The binder covers a largely helical face of phospholipase A2 from Bursaphelenchus, where aromatic and aliphatic side chains lie among polar and charged ones. All structures here are computed rather than measured, as is every judgment of whether a change strengthens, weakens or preserves binding.

Target sequence: MQVSTLLLLVILIYESYGQIIQNGLLSPNDATFQDPNQWSCGSDPTNSVWAGRAIAYACEPALTNVNNCCRSHDDCYRQQTGRAACDDTFCNCMKTSMSVCKSLKSLLIMNAFCDIVRTQGGLSYIQG

Starting binder, an 89-residue minibinder: MEEERRRLYEEMFRAVVREAEEAVRRLLEELRRGGGRMSVEEAIALQRRAKREFSRRIRERFPGLDPYGEIAAAFIYLLAELMDKEGLD

Predicted starting complex, target first:
Amino acid sequence: MQVSTLLLLVILIYESYGQIIQNGLLSPNDATFQDPNQWSCGSDPTNSVWAGRAIAYACEPALTNVNNCCRSHDDCYRQQTGRAACDDTFCNCMKTSMSVCKSLKSLLIMNAFCDIVRTQGGLSYIQG
Amino acid sequence: MEEERRRLYEEMFRAVVREAEEAVRRLLEELRRGGGRMSVEEAIALQRRAKREFSRRIRERFPGLDPYGEIAAAFIYLLAELMDKEGLD
Repeated sequence: MQVSTLLLLVILIYESYGQIIQNGLLSPNDATFQDPNQWSCGSDPTNSVWAGRAIAYACEPALTNVNNCCRSHDDCYRQQTGRAACDDTFCNCMKTSMSVCKSLKSLLIMNAFCDIVRTQGGLSYIQG
Repeated sequence: MEEERRRLYEEMFRAVVREAEEAVRRLLEELRRGGGRMSVEEAIALQRRAKREFSRRIRERFPGLDPYGEIAAAFIYLLAELMDKEGLD
């Protein structure tokens, strides 16, 4: 039952997110993406919401898997085992997760997420 | 003094969003011009160039602003939203 309960919660998040996107462009009250227990992408409340919205726009079916990529990447950085390896694993995870949509926008957004960690992850890696 | 600091931050934030939208719209024009003939590698190169130009313009306007946090997120979000709204795959 625990696995099914978590899946149902993820499905409900997808439905709620769709309604929020229709009503507002840059709402700071996207509670799902602001909740670190539900969404691991991003380094602060604002960019976490924008990351979640970007994935929802680009490839909503990938939201759960992308969240897992981000959580694993955070864990990898925390372990301090090598930034380049963490980033490579994250980029492969994103590529696999976003490939379900087979669209230019999903590909460009996947590449943008990968570029961010490879060019801008140094401070996050040092902080662990 | 705190009210003035908040007002300046809000002006900067709006300018960052405006610059990001402008950079993304230029990118979308180039993607449309290429149509279905553009390779994945070409699209990625255009995306990277657009982001570099956006980042350069923000660094020139706001030299103390960290280009990696909210700046990167604004570009990515607007790219995803505008591609979706305007019917690009």

The binder's third helix lies across the target's Trp50, Tyr57, Ile109 and Ile116, while its second helix reaches Leu108, Asn111 and Asp115. Each design alters the working design, meaning the best so far, which at first is the starting binder.

## Design 1: positions 68 and 81

Changing tyrosine 68 to phenylalanine and glutamate 81 to aspartate is predicted to harm binding badly. The new residues still rest against the target's Gln120 and Tyr57, respectively, and contacts even appear elsewhere, so the contacts do not explain the loss.

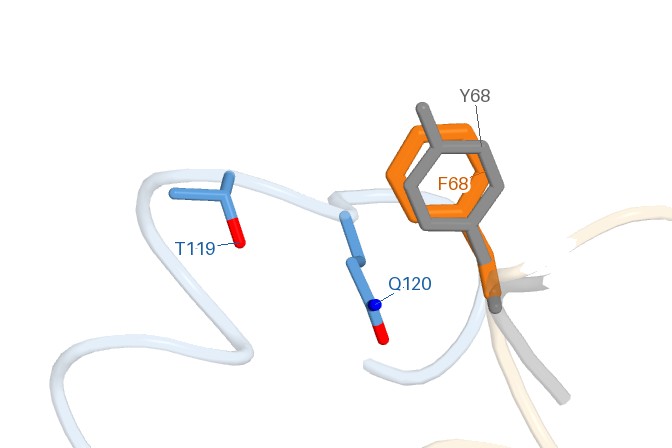
Tyrosine 68 to phenylalanine near the target's Thr119 and Gln120, with the old side chain gray, the new one orange and target residues blue. Only one of the repeated predictions is pictured each time, with dashes for its possible hydrogen bonds; only those that persist from model to model count as bonds in the text.

## Design 2: positions 47 and 89

Glutamine 47 to tyrosine, with aspartate 89 to alanine, gives much looser predicted binding. The glutamine hydrogen-bonds to the target's Asn111 and Leu108 backbone, and the aspartate touches its Ser103. The variant has no reliable placement, so any explanation is tentative, but tyrosine probably cannot reproduce the amide's bonds.

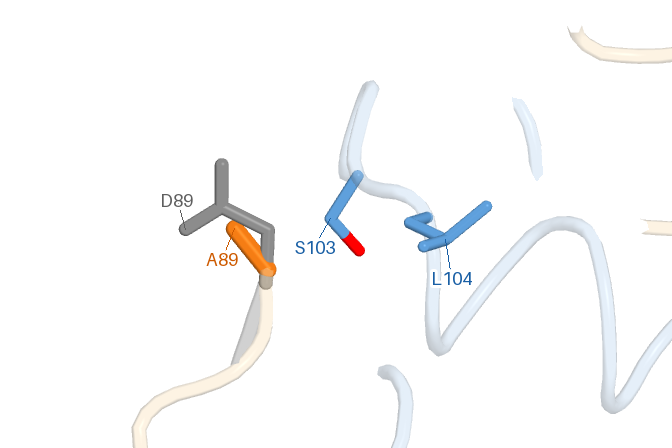
Aspartate 89 to alanine, overlaid on the earlier pose, near the target's Ser103 and Leu104.

## Design 3: positions 47 and 89

With glutamine 47 to tryptophan and aspartate 89 to asparagine, predicted binding drops steeply, again without a trustworthy pose. Both aromatic replacements may be too bulky for the glutamine's polar niche, although each comes with the loss of the binder's terminal aspartate.

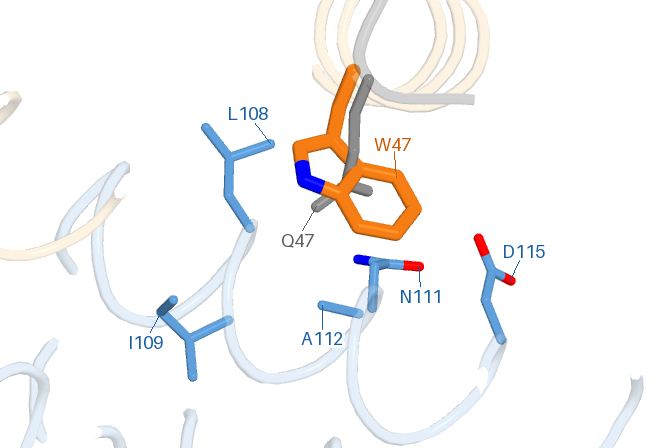
Glutamine 47 to tryptophan beside the target's Leu108, Asn111 and Asp115.

## Design 4: positions 69 and 73

The variant with glycine 69 to asparagine and alanine 73 to tyrosine is predicted to outperform the working design. Alanine reaches only the target's Asn47 and Trp50; tyrosine adds Ala51, Phe113 and Ile116, plausibly filling a vacant hydrophobic space. Position 69 goes from grazing the target's Asn47 to making a backbone hydrogen bond with it. Either change could be responsible, and both enter the working design.

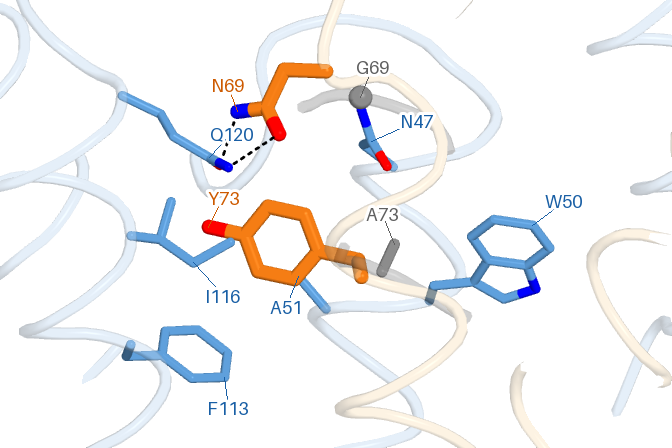
Alanine 73 to tyrosine and glycine 69 to asparagine among the target's Asn47, Trp50, Phe113 and Ile116.

## Design 5: positions 9 and 48

Tyrosine 9 to tryptophan and arginine 48 to lysine are together very harmful to predicted binding. Position 9 loses the target's Ile13 and Ser16, and the binder shifts. Arginine hydrogen-bonds to the target's Asn111 and forms a salt bridge with Asp115, whereas lysine only brushes them. Charge alone may not replace arginine's reach and multiple hydrogen-bond donors.

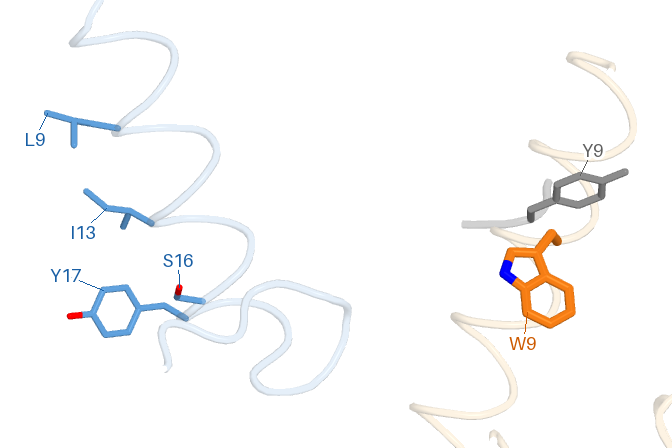
Tyrosine 9 to tryptophan near the target's Ile13 and Ser16.

## Design 6: positions 10 and 79

Glutamate 10 to glutamine, with leucine 79 to lysine, loosens modelled binding greatly. Position 10 leaves the target's Ile20. Lysine still meets the target's Ile109, as leucine does, but the pose moves and the binder's Gln47 loses its bond to Asn111. A charge is probably unwelcome on this greasy patch.

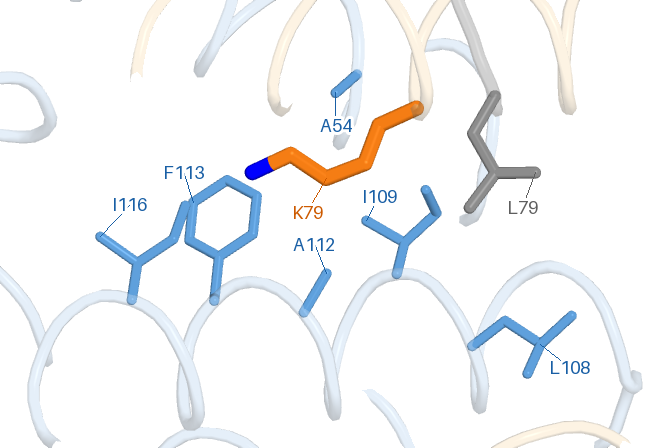
Leucine 79 to lysine near the target's Leu108, Ile109 and Ala112.

## Design 7: positions 85 and 88

Given lysine 85 to histidine and leucine 88 to valine, predicted binding stays about level. Histidine gives up lysine's contact with the target's Tyr57, and valine, like leucine, only skims its Lys105. These positions seem peripheral, and the working design stands.

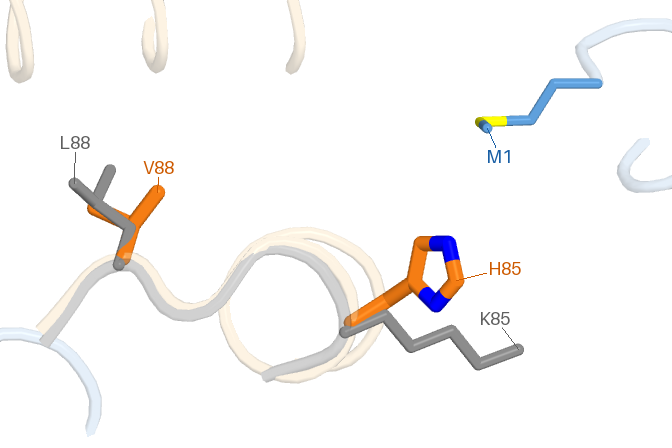
Lysine 85 to histidine and leucine 88 to valine, with the target's Met1 drawn.

## Design 8: positions 76 and 83

The variant with isoleucine 76 to tyrosine and methionine 83 to glutamate performs far worse in prediction and finds no dependable pose. Isoleucine nestles among the target's Ile109, Ala112, Phe113 and Ile116, and methionine against its Leu104, Lys105 and Leu108. Crowding the first site or charging the second could each account for this.

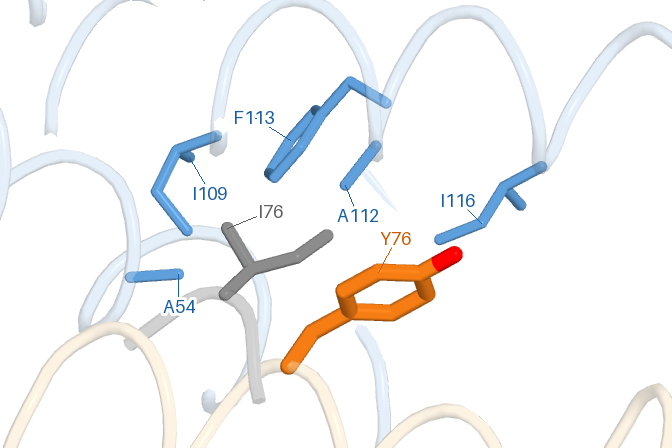
Isoleucine 76 to tyrosine among the target's Ile109, Ala112, Phe113 and Ile116.

## Design 9: positions 79 and 81

Leucine 79 to alanine, with glutamate 81 to methionine, is computed to be highly damaging. The original residues touch the target's Ile109 and Tyr57, respectively, and the variant cannot be placed with confidence. Alanine may be too short, but this is also another large loss involving the binder's Glu81.

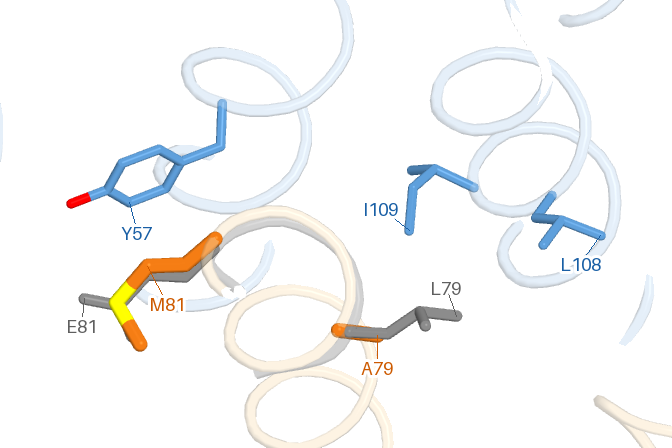
Leucine 79 to alanine and glutamate 81 to methionine, overlaid on the earlier pose, near the target's Tyr57 and Ile109.

## Design 10: positions 73 and 74

Tyrosine 73 to methionine and alanine 74 to phenylalanine give roughly equivalent predicted binding. Methionine keeps tyrosine's target partners except Ile116, and phenylalanine, like alanine, lies against Trp50. A long nonpolar chain can apparently stand in for the ring, unless the phenylalanine is compensating. Neither change is kept.

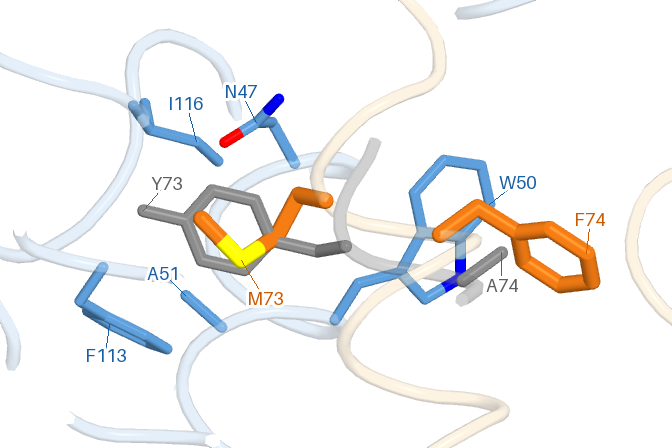
Tyrosine 73 to methionine and alanine 74 to phenylalanine around the target's Asn47, Trp50 and Phe113.

## Design 11: positions 70 and 80

With glutamate 70 to tyrosine and alanine 80 to glutamate, predicted binding falls sharply. Position 70 moves from the fringe of the target's Asp44, Asn47 and Trp50 onto Thr46. Glutamate 80 keeps alanine's target partners, Ala54 and Ile109, and adds Tyr57 and a hydrogen bond to the Ala58 backbone. The pose shifts, though, suggesting that these gains come from forcing a larger, charged group into a snug site.

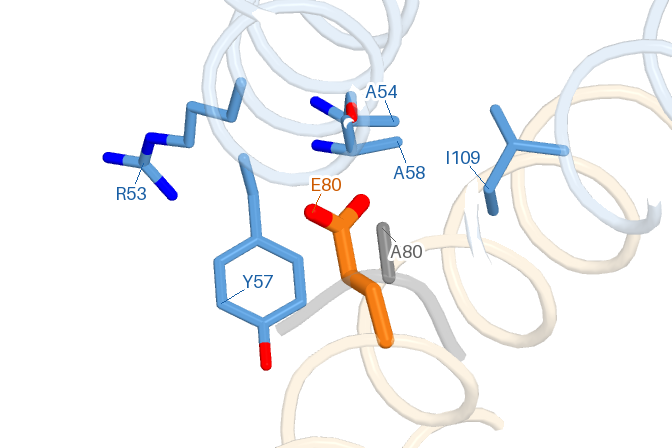
Alanine 80 to glutamate among the target's Ala54, Tyr57, Ala58 and Ile109.

## Design 12: positions 54 and 70

The variant with phenylalanine 54 to leucine and glutamate 70 to leucine is predicted to bind better than the working design. Leucine 70 settles on the target's Trp50, which glutamate only grazes, and the binder's Val17 joins it. Covering the indole and removing a negative charge near the target's Asp44 are both plausible benefits. Position 54 has no persistent target contact either way, but could act indirectly. Both changes are carried forward.

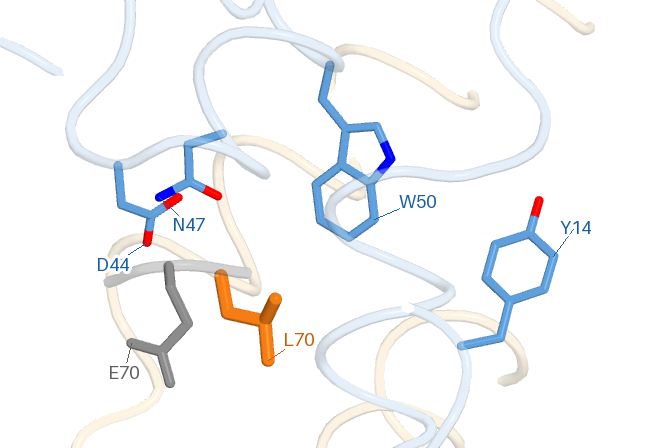
Glutamate 70 to leucine beside the target's Asp44, Asn47 and Trp50.

## Design 13: positions 73 and 79

Tyrosine 73 to valine, with leucine 79 to lysine, severely harms predicted binding and leaves no credible pose. Valine probably cannot span tyrosine's target contacts, from Gly42 and Trp50 to Ile116. But lysine again replaces the leucine against the target's Ile109, and might alone explain the loss.

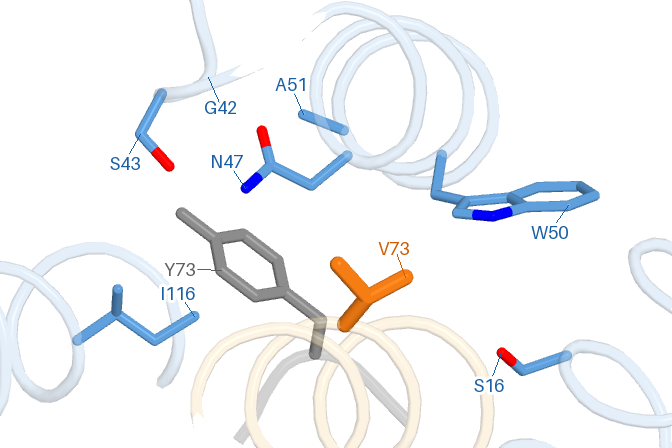
Tyrosine 73 to valine near the target's Gly42, Asn47, Trp50 and Ile116.

## Design 14: positions 51 and 61

Lysine 51 to histidine and arginine 61 to glutamine yield much the same predicted binding. Lysine only brushes the target's Ile116 and Gln120, and neither new residue holds a lasting contact, so there seems little to lose. The working design is unchanged.

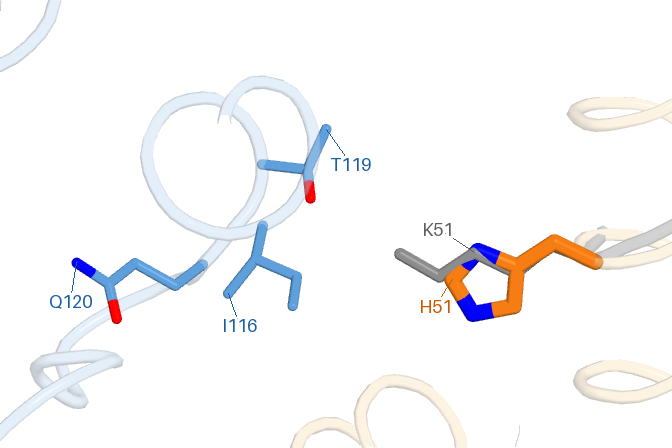
Lysine 51 to histidine near the target's Ile116, Thr119 and Gln120.

## Design 15: positions 24 and 79

Given valine 24 to alanine and leucine 79 to valine, modelled binding holds about steady. Position 24 has no regular target contact before or after. Valine 79 scarcely reaches the target's Ile109 and some neighbouring contacts lapse, while the binder's Glu81 gains a hydrogen bond to the target's Tyr57. A smaller branched hydrophobe appears tolerable, but the pair is not adopted.

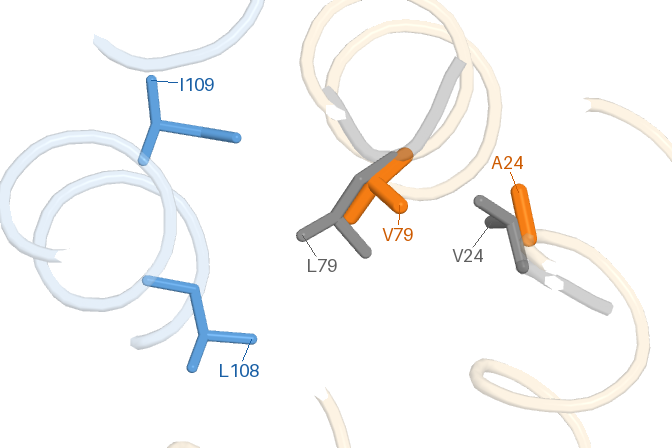
Leucine 79 to valine, made with valine 24 to alanine, beside the target's Leu108 and Ile109.

## Design 16: positions 10 and 79

The variant with glutamate 10 to glutamine and leucine 79 to tyrosine is predicted to fare far worse, and its placement is unreliable. Glutamate 10 has no steady target contact in the working design, so suspicion falls on tyrosine crowding the target's Ile109. Still, the glutamine also features in design 6's loss and cannot be cleared.

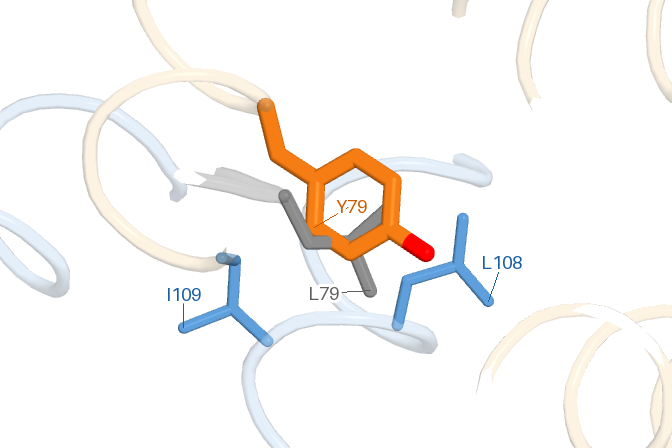
Leucine 79 to tyrosine beside the target's Leu108 and Ile109.

## What the target wants

The best overall is design 12, combining glycine 69 to asparagine, alanine 73 to tyrosine, phenylalanine 54 to leucine and glutamate 70 to leucine. It is predicted to bind far better than the start, with a confidently modelled interface.

Its sequence: MEEERRRLYEEMFRAVVREAEEAVRRLLEELRRGGGRMSVEEAIALQRRAKRELSRRIRERFPGLDPYNLIAYAFIYLLAELMDKEGLD

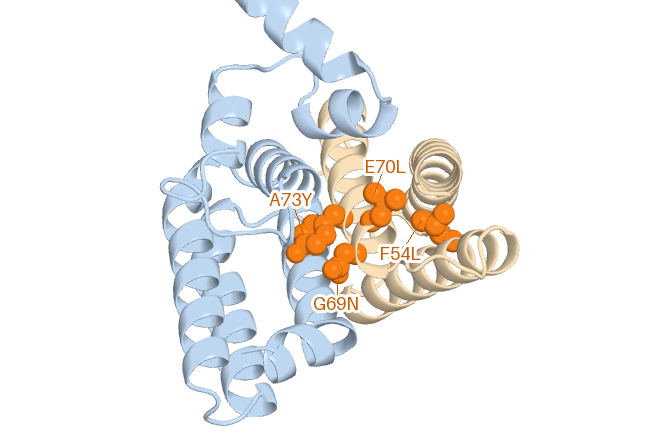
The final complex, with the target pale blue, the binder pale orange and side chains that differ from the start as orange spheres.

Since changes always come in pairs, preferences at single positions are inferences. The predictions favor a fitted, mostly nonpolar face on the binder's third helix: leucine at 70 and a large side chain such as tyrosine or methionine at 73 around the target's Trp50, isoleucine at 76, leucine or valine at 79 and alanine at 80 around its Ile109, and methionine at 83 against its Leu104 and Leu108.

Around that core, they favor keeping the binder's Gln47 and Arg48 for bonds to the target's Leu108 backbone, Asn111 and Asp115, and Glu81 against its Tyr57. In the final model, the binder's Asn69 also hydrogen-bonds to the target's Ser43, and its Asp84 and Asp89 pair with the target's Lys105. Binder positions 24, 51, 61, 85 and 88 look forgiving. The predictions argue against charges at 79, 80 and 83, aromatic rings at 47, 76 and 79, and trimming position 79 to alanine.